Mutating a nanobody against a bacterial DUF4258 domain-containing protein

The target, a bacterial DUF4258 domain-containing protein: MAIRYTIHARYKFDLLAQHGFPIREEQVVDVLLSPDTVIPQGDRFIAQKRISERHVLRVVYRKEEEDLIVITFYPGRRERYEGAL

The starting nanobody, numbered sequentially along the chain: QVQLQESGGGLVQPGGSLRLSCAASGFTFEYYEMSWVRQAPGEGREWVSSIDPDGRFSYYADSVKGRFTIARDNVKNTLYLLMDSLKSDDTAVYYCARIDGDDRRGLEDYWGQGTQVTVSS

Structure prediction before any mutation:
């Protein structure tokens, strides 16, 4: 099993850091491997996990054979995303 | 079926402004990161801007940063691109795109026919 990143997903690390919300690759991996919840979305999935007192990280991915392909990721407010569980 | 329909293009003088719109249907709009991509005559497609599914963060290519603003309305299922200080280099067909993650091409799928923006004196 390998975790791979699309070109867009690789750029998202830099884009979020420039926006003042740096996300480390190990955080994305942690969300994928130990999510709080997984939301299916057709052939895609959203893995979600709390990353701080106010935020979750949402990782959008697809599966290809044994690999996980990260499409994008973004932080979200916990009050928006955890109250609908 | 997924549909994206762009509008708002036109002919404008250098330094002018335009507002592009993209009506989305056939999918849960608020679940998707959305983008604008443009294609000038004889060139490949160029990523312009993207916006996160909840609209909190927006991202821009260096060539448009400070001049363009992307926005979304998740109630109306509409994506916008407000273009200010337009230059002749901005002349292109502008496409609304949903990010689907085809990493072989590095760009998102798109469904619209595009809207022509022409900046000329």
């Amino acid at each position: 099993m390998a975790i791979r990143y699309t070109i867009h997903a690789r750029y998202k690390f830099d884009l979020l850091a420039q926006h003042g919300f740096p996300i480390r690759e190990e955080q994305v991996v942690d969300v994928l491997l130990s999510p709080d919840t997984v939301i299916p979305q057709g052939d895609r999935f959203i893995a979600q996990k709390r990353i701080s007192e106010r935020h979750v990280l949402r990782v959008v991915y697809r599966k290809e054979e044994e690999d996980l392909i990260v499409i994008t990721f973004y932080p979200g407010r916990r009050e928006r995303y955890e109250g609908a569980l | 079926q997924v549909q994206l329909q762009e509008s708002g293009g036109g002919l404008v003088q250098p330094g002018g402004s335009l507002r592009l719109s993209c009506a989305a249907s056939g999918f849960t709009f608020e679940y998707y990161e959305m983008s604008w991509v443009r294609q000038a005559p004889g060139e490949g497609r160029e990523w312009v801007s993207s916006i996160d599914p909840d609209g909190r963060f927006s991202y821009y290519a260096d060539s448009v940063k400070g001049r363009f603003t992307i926005a979304r309305d998740n109630v109306k299922n509409t994506l916008y691109l407000l273009m200010d200080s337009l230059k002749s280099d901005d002349t292109a067909v502008y496409y609304c795109a949903r990010i689907d993650g085809d990493d072989r091409r590095g760009l998102e799928d798109y469904w619209g026919q595009g809207t022509q923006v022409t900046v000329s004196s």

All structures and binding effects here are computed estimates that only experiments could confirm.

The first candidate, Y32F+F57P+Y59F+I99R, is predicted to be very harmful relative to the starting design. Originally, binder Y32 rests on target Q41 and R44, F57 on target L16, H19, F21 and P75, and Y59 on target K12, L15 and L16, while I99 meets target H8 and R44. The mutant cannot be placed reliably. Proline removes a well-packed ring and arginine adds positive charge near a basic surface, but neither is isolated as the cause. The starting design remains the incumbent, the best so far and the base for the next mutation.

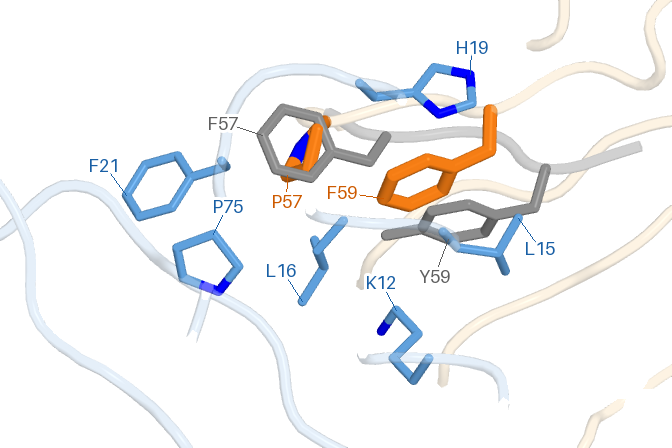
Y59F and F57P beside target K12, L15, L16, H19, F21 and P75, with old side chains gray, new ones orange and target residues blue. Each close-up shows one of several predicted models, with close polar atoms joined by dashes; the discussion ignores those that don't recur across predictions.

D52Y is far inferior by the score. Binder D52 forms a salt bridge with target K12 and lies against target Y74, and with tyrosine there no dependable binding mode emerges. The site probably suits a small acid better than a large neutral ring.

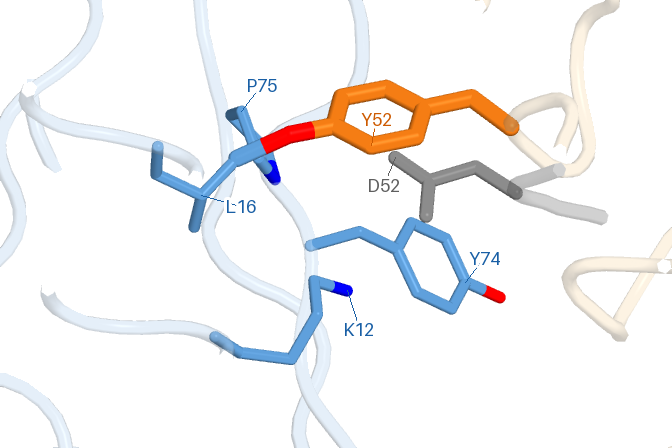
D52Y with target K12, L16, Y74 and P75.

Y59E is predicted to be very harmful. The binder's Y59 covers target K12, L15 and L16, whereas the mutant's placement is uncertain. Glutamate could in principle pair with the lysine, but it is likely a poor cover for two leucines.

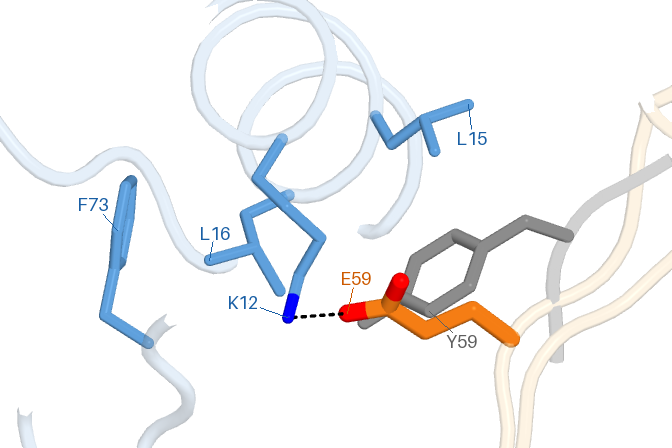
Y59E with target K12, L15, L16 and F73.

The pair Y31T+D54Q is far inferior by the score. Binder T31 only grazes target Q41, where the tyrosine packed. Binder Q54 leans on target Y81 but lacks the aspartate's hydrogen bond to it and its contact with target R80. Nearby, binder D52 loses target K12 and Y74, although the backbone of binder S58 gains a hydrogen bond to target H19. The cost may therefore extend beyond the two mutated sites.

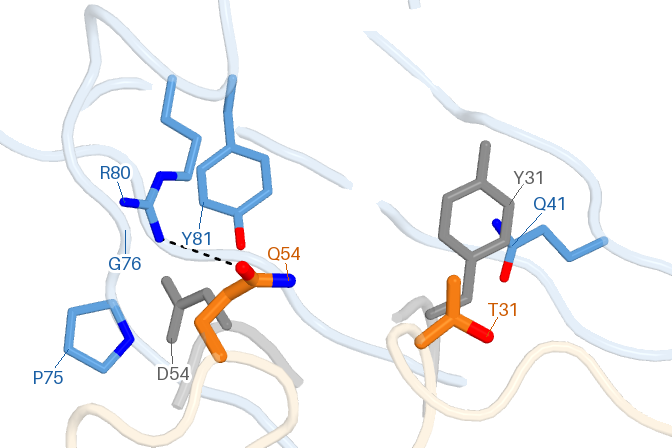
D54Q and Y31T with target Q41, R80 and Y81.

For P53D, the predicted effect is very harmful. Binder P53 sits against the ring of target Y74, and the mutant yields no trustworthy complex. Proline offers a nonpolar surface and restrains the backbone, and this CDR2 loop may need either property.

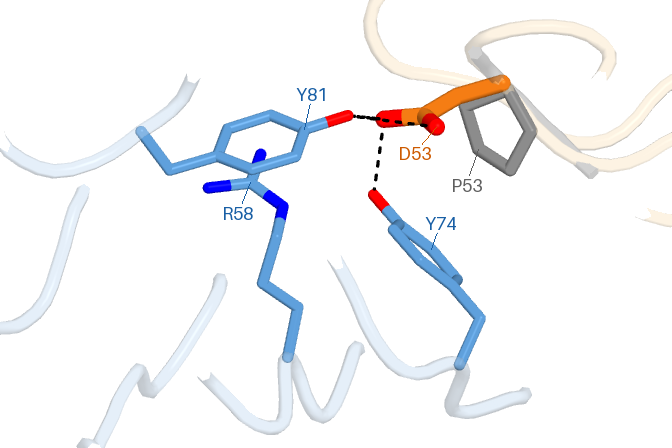
P53D with target R58, Y74 and Y81.

By the score, E33F+F57L+G101Q+D103S is far inferior. In the incumbent, binder E33 hydrogen-bonds to target H8 and T72 and pairs with target K12, which phenylalanine cannot do. The other mutations alter the ring beside target L16, the glycine whose backbone bonds to target R62, and the aspartate touching target T6. Without a reliable structure, the loss cannot be apportioned.

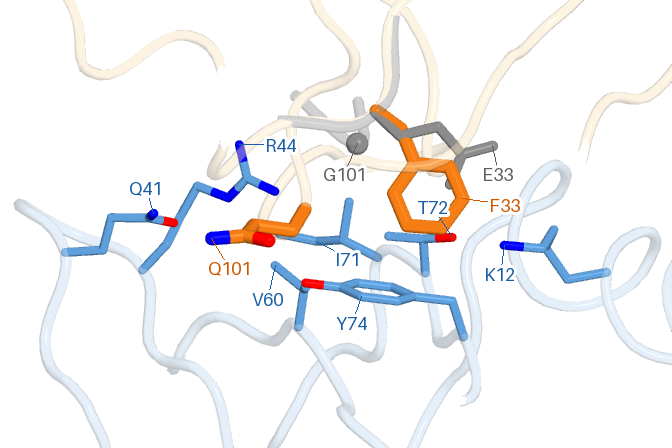
E33F and G101Q laid onto the earlier pose, near target K12, R44, I71 and T72.

Y59W+I99T is predicted to be very harmful. Binder W59 keeps target K12 and L15 but trades target L16 for H8. Binder T99 still touches target H8, without the isoleucine's backbone hydrogen bond to target R44. Either loss could matter, and a new salt bridge from binder E30 to target R80 does not compensate.

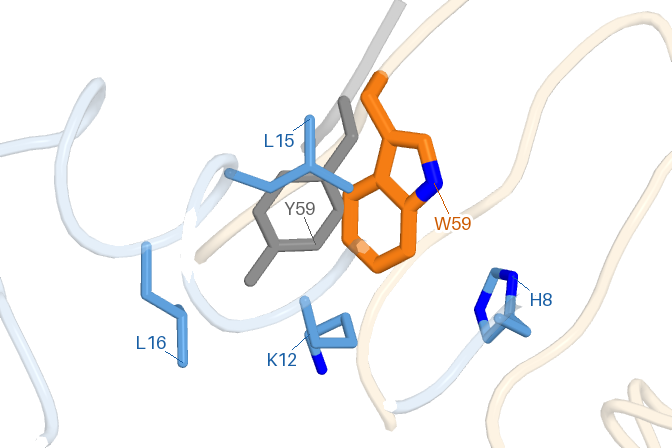
Y59W with target H8, K12, L15 and L16.

The candidate E33R+Y59M+D102N+D103G is far inferior by the score, and its position on the target is unresolved. It reverses the charge facing target K12, removes the ring over target L15 and L16, and neutralizes acids near target R62 and T6. So large a shift toward positive charge plausibly disagrees with this arginine-rich site.

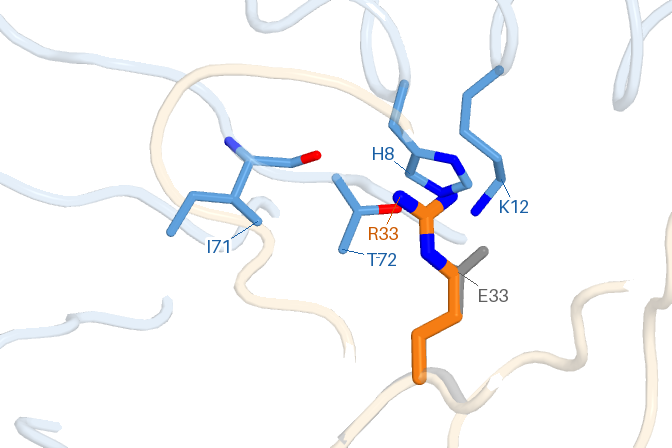
E33R laid onto the earlier pose, near target H8, K12, I71 and T72.

Y31F+Y32N+E33L+G101L is predicted to be very harmful. The binder's two tyrosines normally lie against target Q41, with Y32 also reaching target R44, but the mutant has no credible docked arrangement. Leucine cannot reproduce the polar bonds of binder E33, and it adds bulk at binder position 101. Both are suspects, though neither is tested alone.

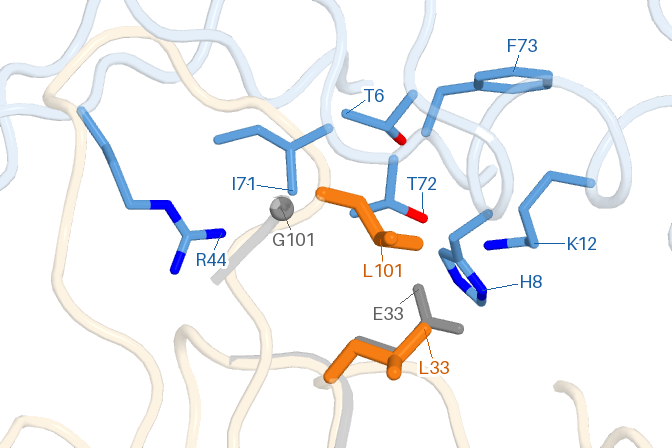
E33L and G101L laid onto the earlier pose, near target H8, K12, R44, I71 and T72.

D54Y is inferior by the score. The new ring retains contact with target R80 but gives up the hydrogen bond to target Y81, as glutamine did, which suggests that this bond is useful. Elsewhere, binder D103 leaves target T6, and binder R105 pairs with target E64 while approaching the like charge of target R62.

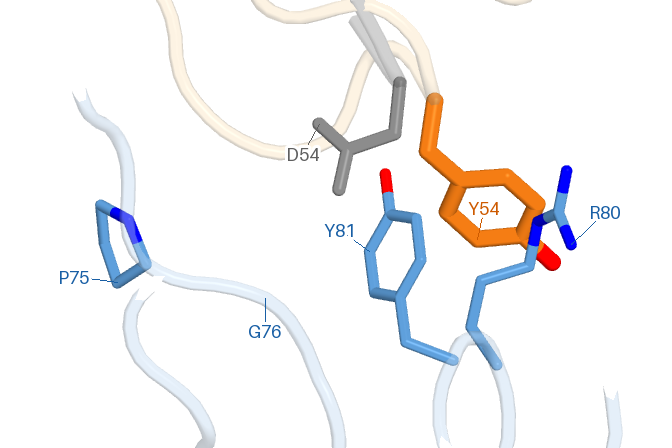
D54Y with target P75, G76, R80 and Y81.

The mutation E33D is predicted to be harmful. The shorter acid keeps the bonds to target H8, T72 and K12, but the nanobody shifts. Among other changes, binder D102 gains a salt bridge to target R4 and binder D103 loses target T6. Glutamate's extra methylene may let it reach the same partners from a better overall position.

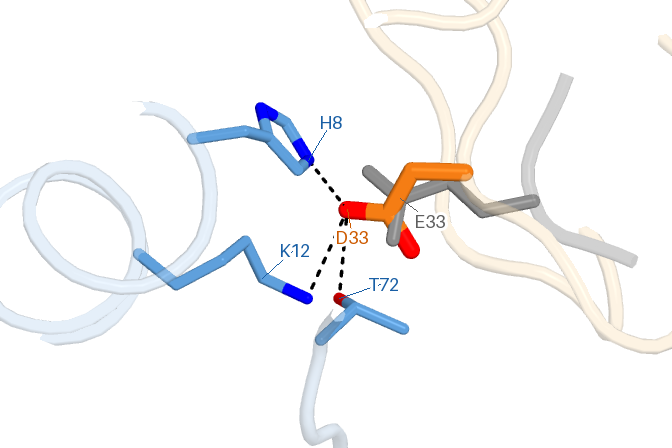
E33D with target H8, K12 and T72.

P53Y+R56K+D100L+G101D comes out far inferior by the score. It replaces the proline on target Y74, the acid paired with target R44 and the glycine bonded to target R62, while leaving a positive charge beside target R77. The modelled complex is too uncertain to show which change matters.

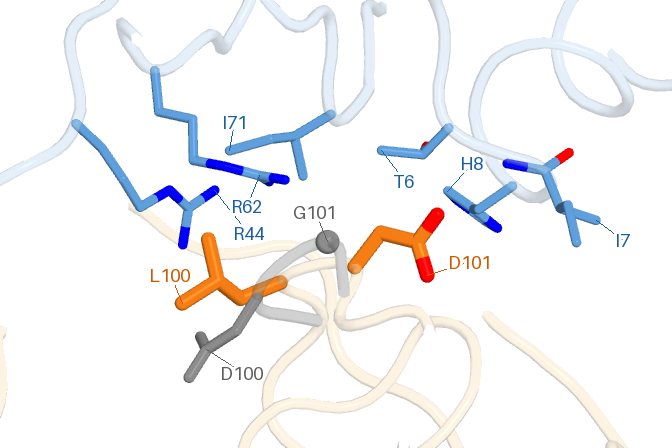
G101D and D100L laid onto the earlier pose, near target T6, H8, R44, R62 and I71.

Y59V is predicted to be harmful. Binder V59 touches target L15 and H19 but no longer covers target K12 or L16. Binder D52 also loses its salt bridge to target K12, and new contacts from binder K65 and R105 do not make up the difference. Valine costs less than glutamate did, consistent with a patch that prefers a nonpolar surface, ideally as broad as tyrosine's.

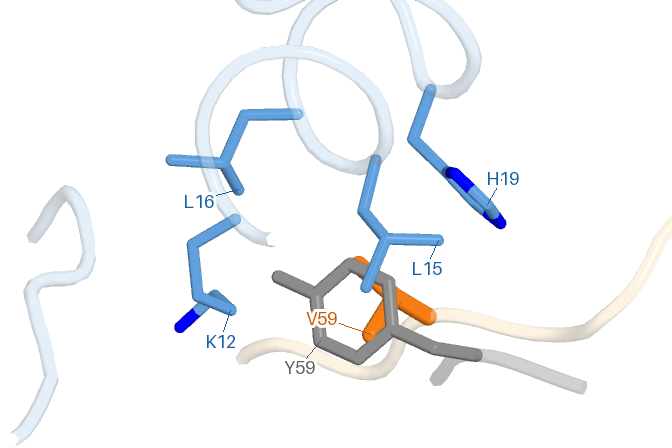
Y59V with target K12, L15, L16 and H19.

L107G is superior by the score. Neither leucine nor glycine at this CDR3 position holds a steady contact with the target, so the contacts do not explain the gain. Glycine may let the loop settle differently. This candidate replaces the starting design as the incumbent.

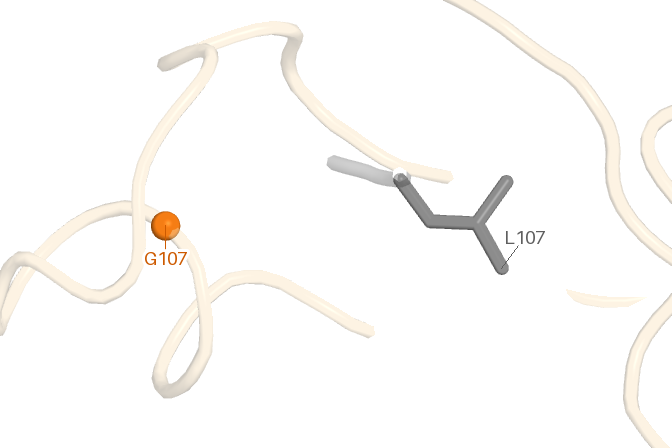
L107G with the old binder laid onto the new pose and no target residue close enough to draw.

Added to that incumbent, Y31D+E108F is predicted to be helpful. Where binder Y31 simply rested on target Q41, D31 also hydrogen-bonds to it and makes a backbone hydrogen bond with target R44. Binder position 108 has no lasting target contact before or after. Binder S58 and Y59 pick up target H19, and binder D100 gains a backbone hydrogen bond with target R62, while binder E33 loses its packing against target H8. The added polar bonds are a plausible explanation, but the two mutations are not separated. Both are carried forward.

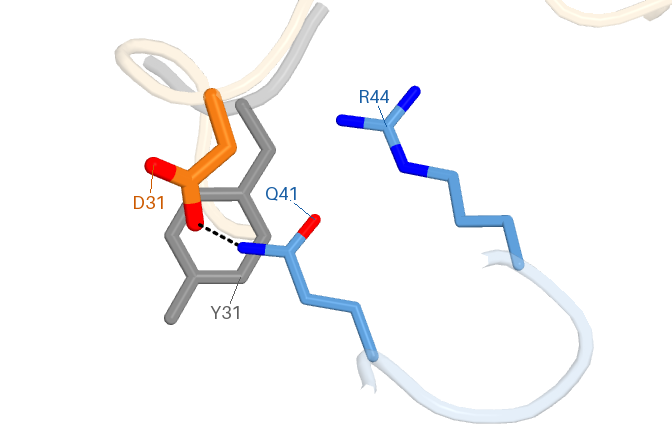
Y31D with target Q41 and R44.

Against the updated incumbent, D31N+G101N is inferior by the score. Binder N31 keeps all the aspartate's contacts, though without its charge. Binder G101 only brushed target T6, whereas N101 presses against target R62 and I71, and neighboring binder D100 loses its backbone bond to target R62. Either the missing charge or a disturbed CDR3 could be responsible.

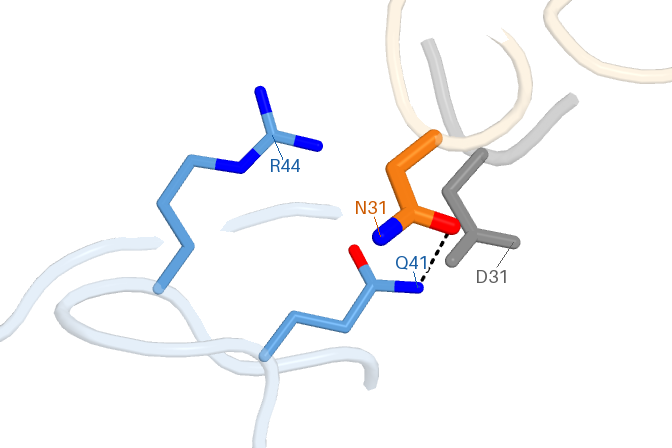
D31N with target Q41 and R44.

G101M alone is predicted to be very harmful. Methionine adds packing against target R44 and I71 and a backbone hydrogen bond to target R62. However, binder D100 loses both its salt bridge with target R44 and its own bond to target R62, and binder S58 lets go of target H19. A side chain here seems to win contacts by displacing more valuable ones, which would also fit the asparagine result.

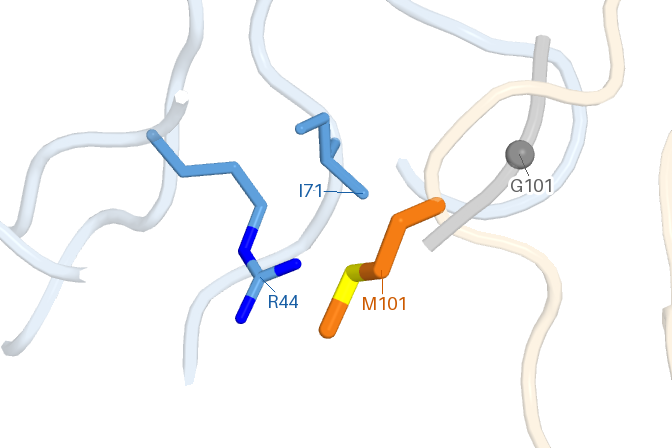
G101M with target R44 and I71.

The combination R56E+I99V+D103S+R105S is superior by the score. Binder R56 sat beside the like-charged target R77, and E56 turns that encounter into a salt bridge. Binder V99 preserves the contact with target H8. Binder D103 lay on target T6 and I7, whereas S103 hydrogen-bonds to target R4 and E64 and rests on target I69. Binder S105 just skims target T6 and I7, where arginine had no stable contact. Binder E33 also gains packing on target H8 and T72, and the backbone bond to target R62 passes from binder D100 to G101. The charge reversal and the new serine bonds are likely contributors, though neither is isolated. All four mutations join the incumbent.

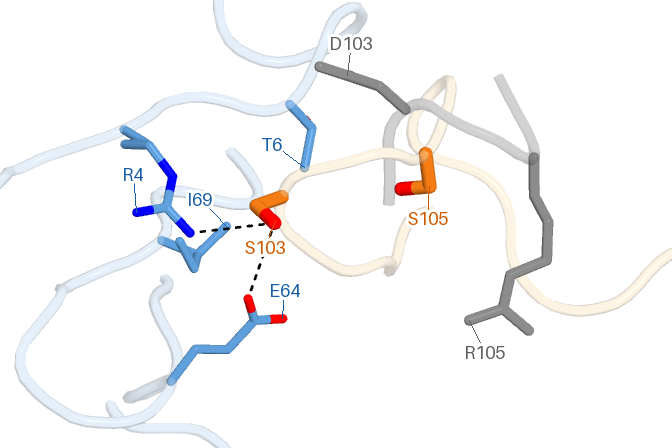
D103S and R105S near target R4, T6, E64 and I69, with the old binder laid onto the new pose.

V99A+D100R is predicted to be very harmful. Binder A99 makes a backbone hydrogen bond to target R44 but lacks valine's packing on target H8. Binder D100, by now paired with target R62, becomes an arginine that hardly engages target T6, R44 and I71. Hydrogen bonds from binder D31 to target Q41 and from binder S103 to target E64 also disappear. A positive charge near two target arginines is probably unfavorable, though the alanine may share the blame. The incumbent stands.

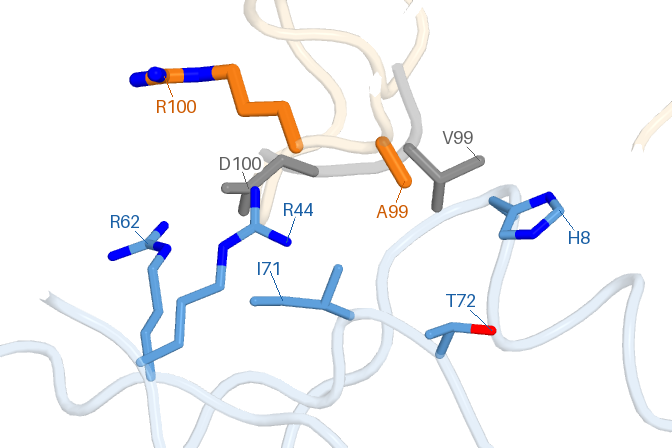
V99A and D100R with target H8, R44, R62, I71 and T72.

The best design overall carries Y31D+R56E+I99V+D103S+R105S+L107G+E108F. It is far superior to the start by the score, and its interface is predicted with confidence.

Its sequence: QVQLQESGGGLVQPGGSLRLSCAASGFTFEDYEMSWVRQAPGEGREWVSSIDPDGEFSYYADSVKGRFTIARDNVKNTLYLLMDSLKSDDTAVYYCARVDGDSRSGGFDYWGQGTQVTVSS

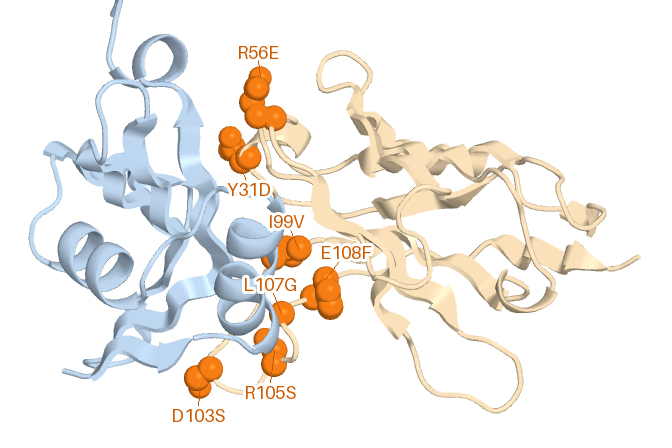
The whole final complex, with the target pale blue, the binder pale orange and side chains that differ from the start as orange spheres.

The predictions favor a binder that meets this target's basic residues with well-placed acids. Binder E33 and D52 pair with target K12, binder E56 with target R77, and binder D100 with target R62, while binder D54 lies against target R80 and bonds to target Y81. Reach appears to matter along with charge, since glutamate outperforms aspartate at binder position 33. The target patch of L15, L16, H19, F21 and P75 is best served, among the candidates tried, by binder F57 and Y59. Binder P53 on target Y74 and a branched nonpolar residue at binder position 99 on target H8 complete the main packing.

The favored designs also have small hydrogen-bonding side chains at binder positions 31 and 103, facing target Q41 and target R4 and E64 respectively, although both arrive with other mutations. Glycine is preferred at binder positions 101 and 107. The predictions argue against arginine at binder positions 33 and 100, large rings in place of the acids at 52 and 54, acids at the packing positions 53 and 59, and added bulk at 101, even when that bulk makes contacts of its own.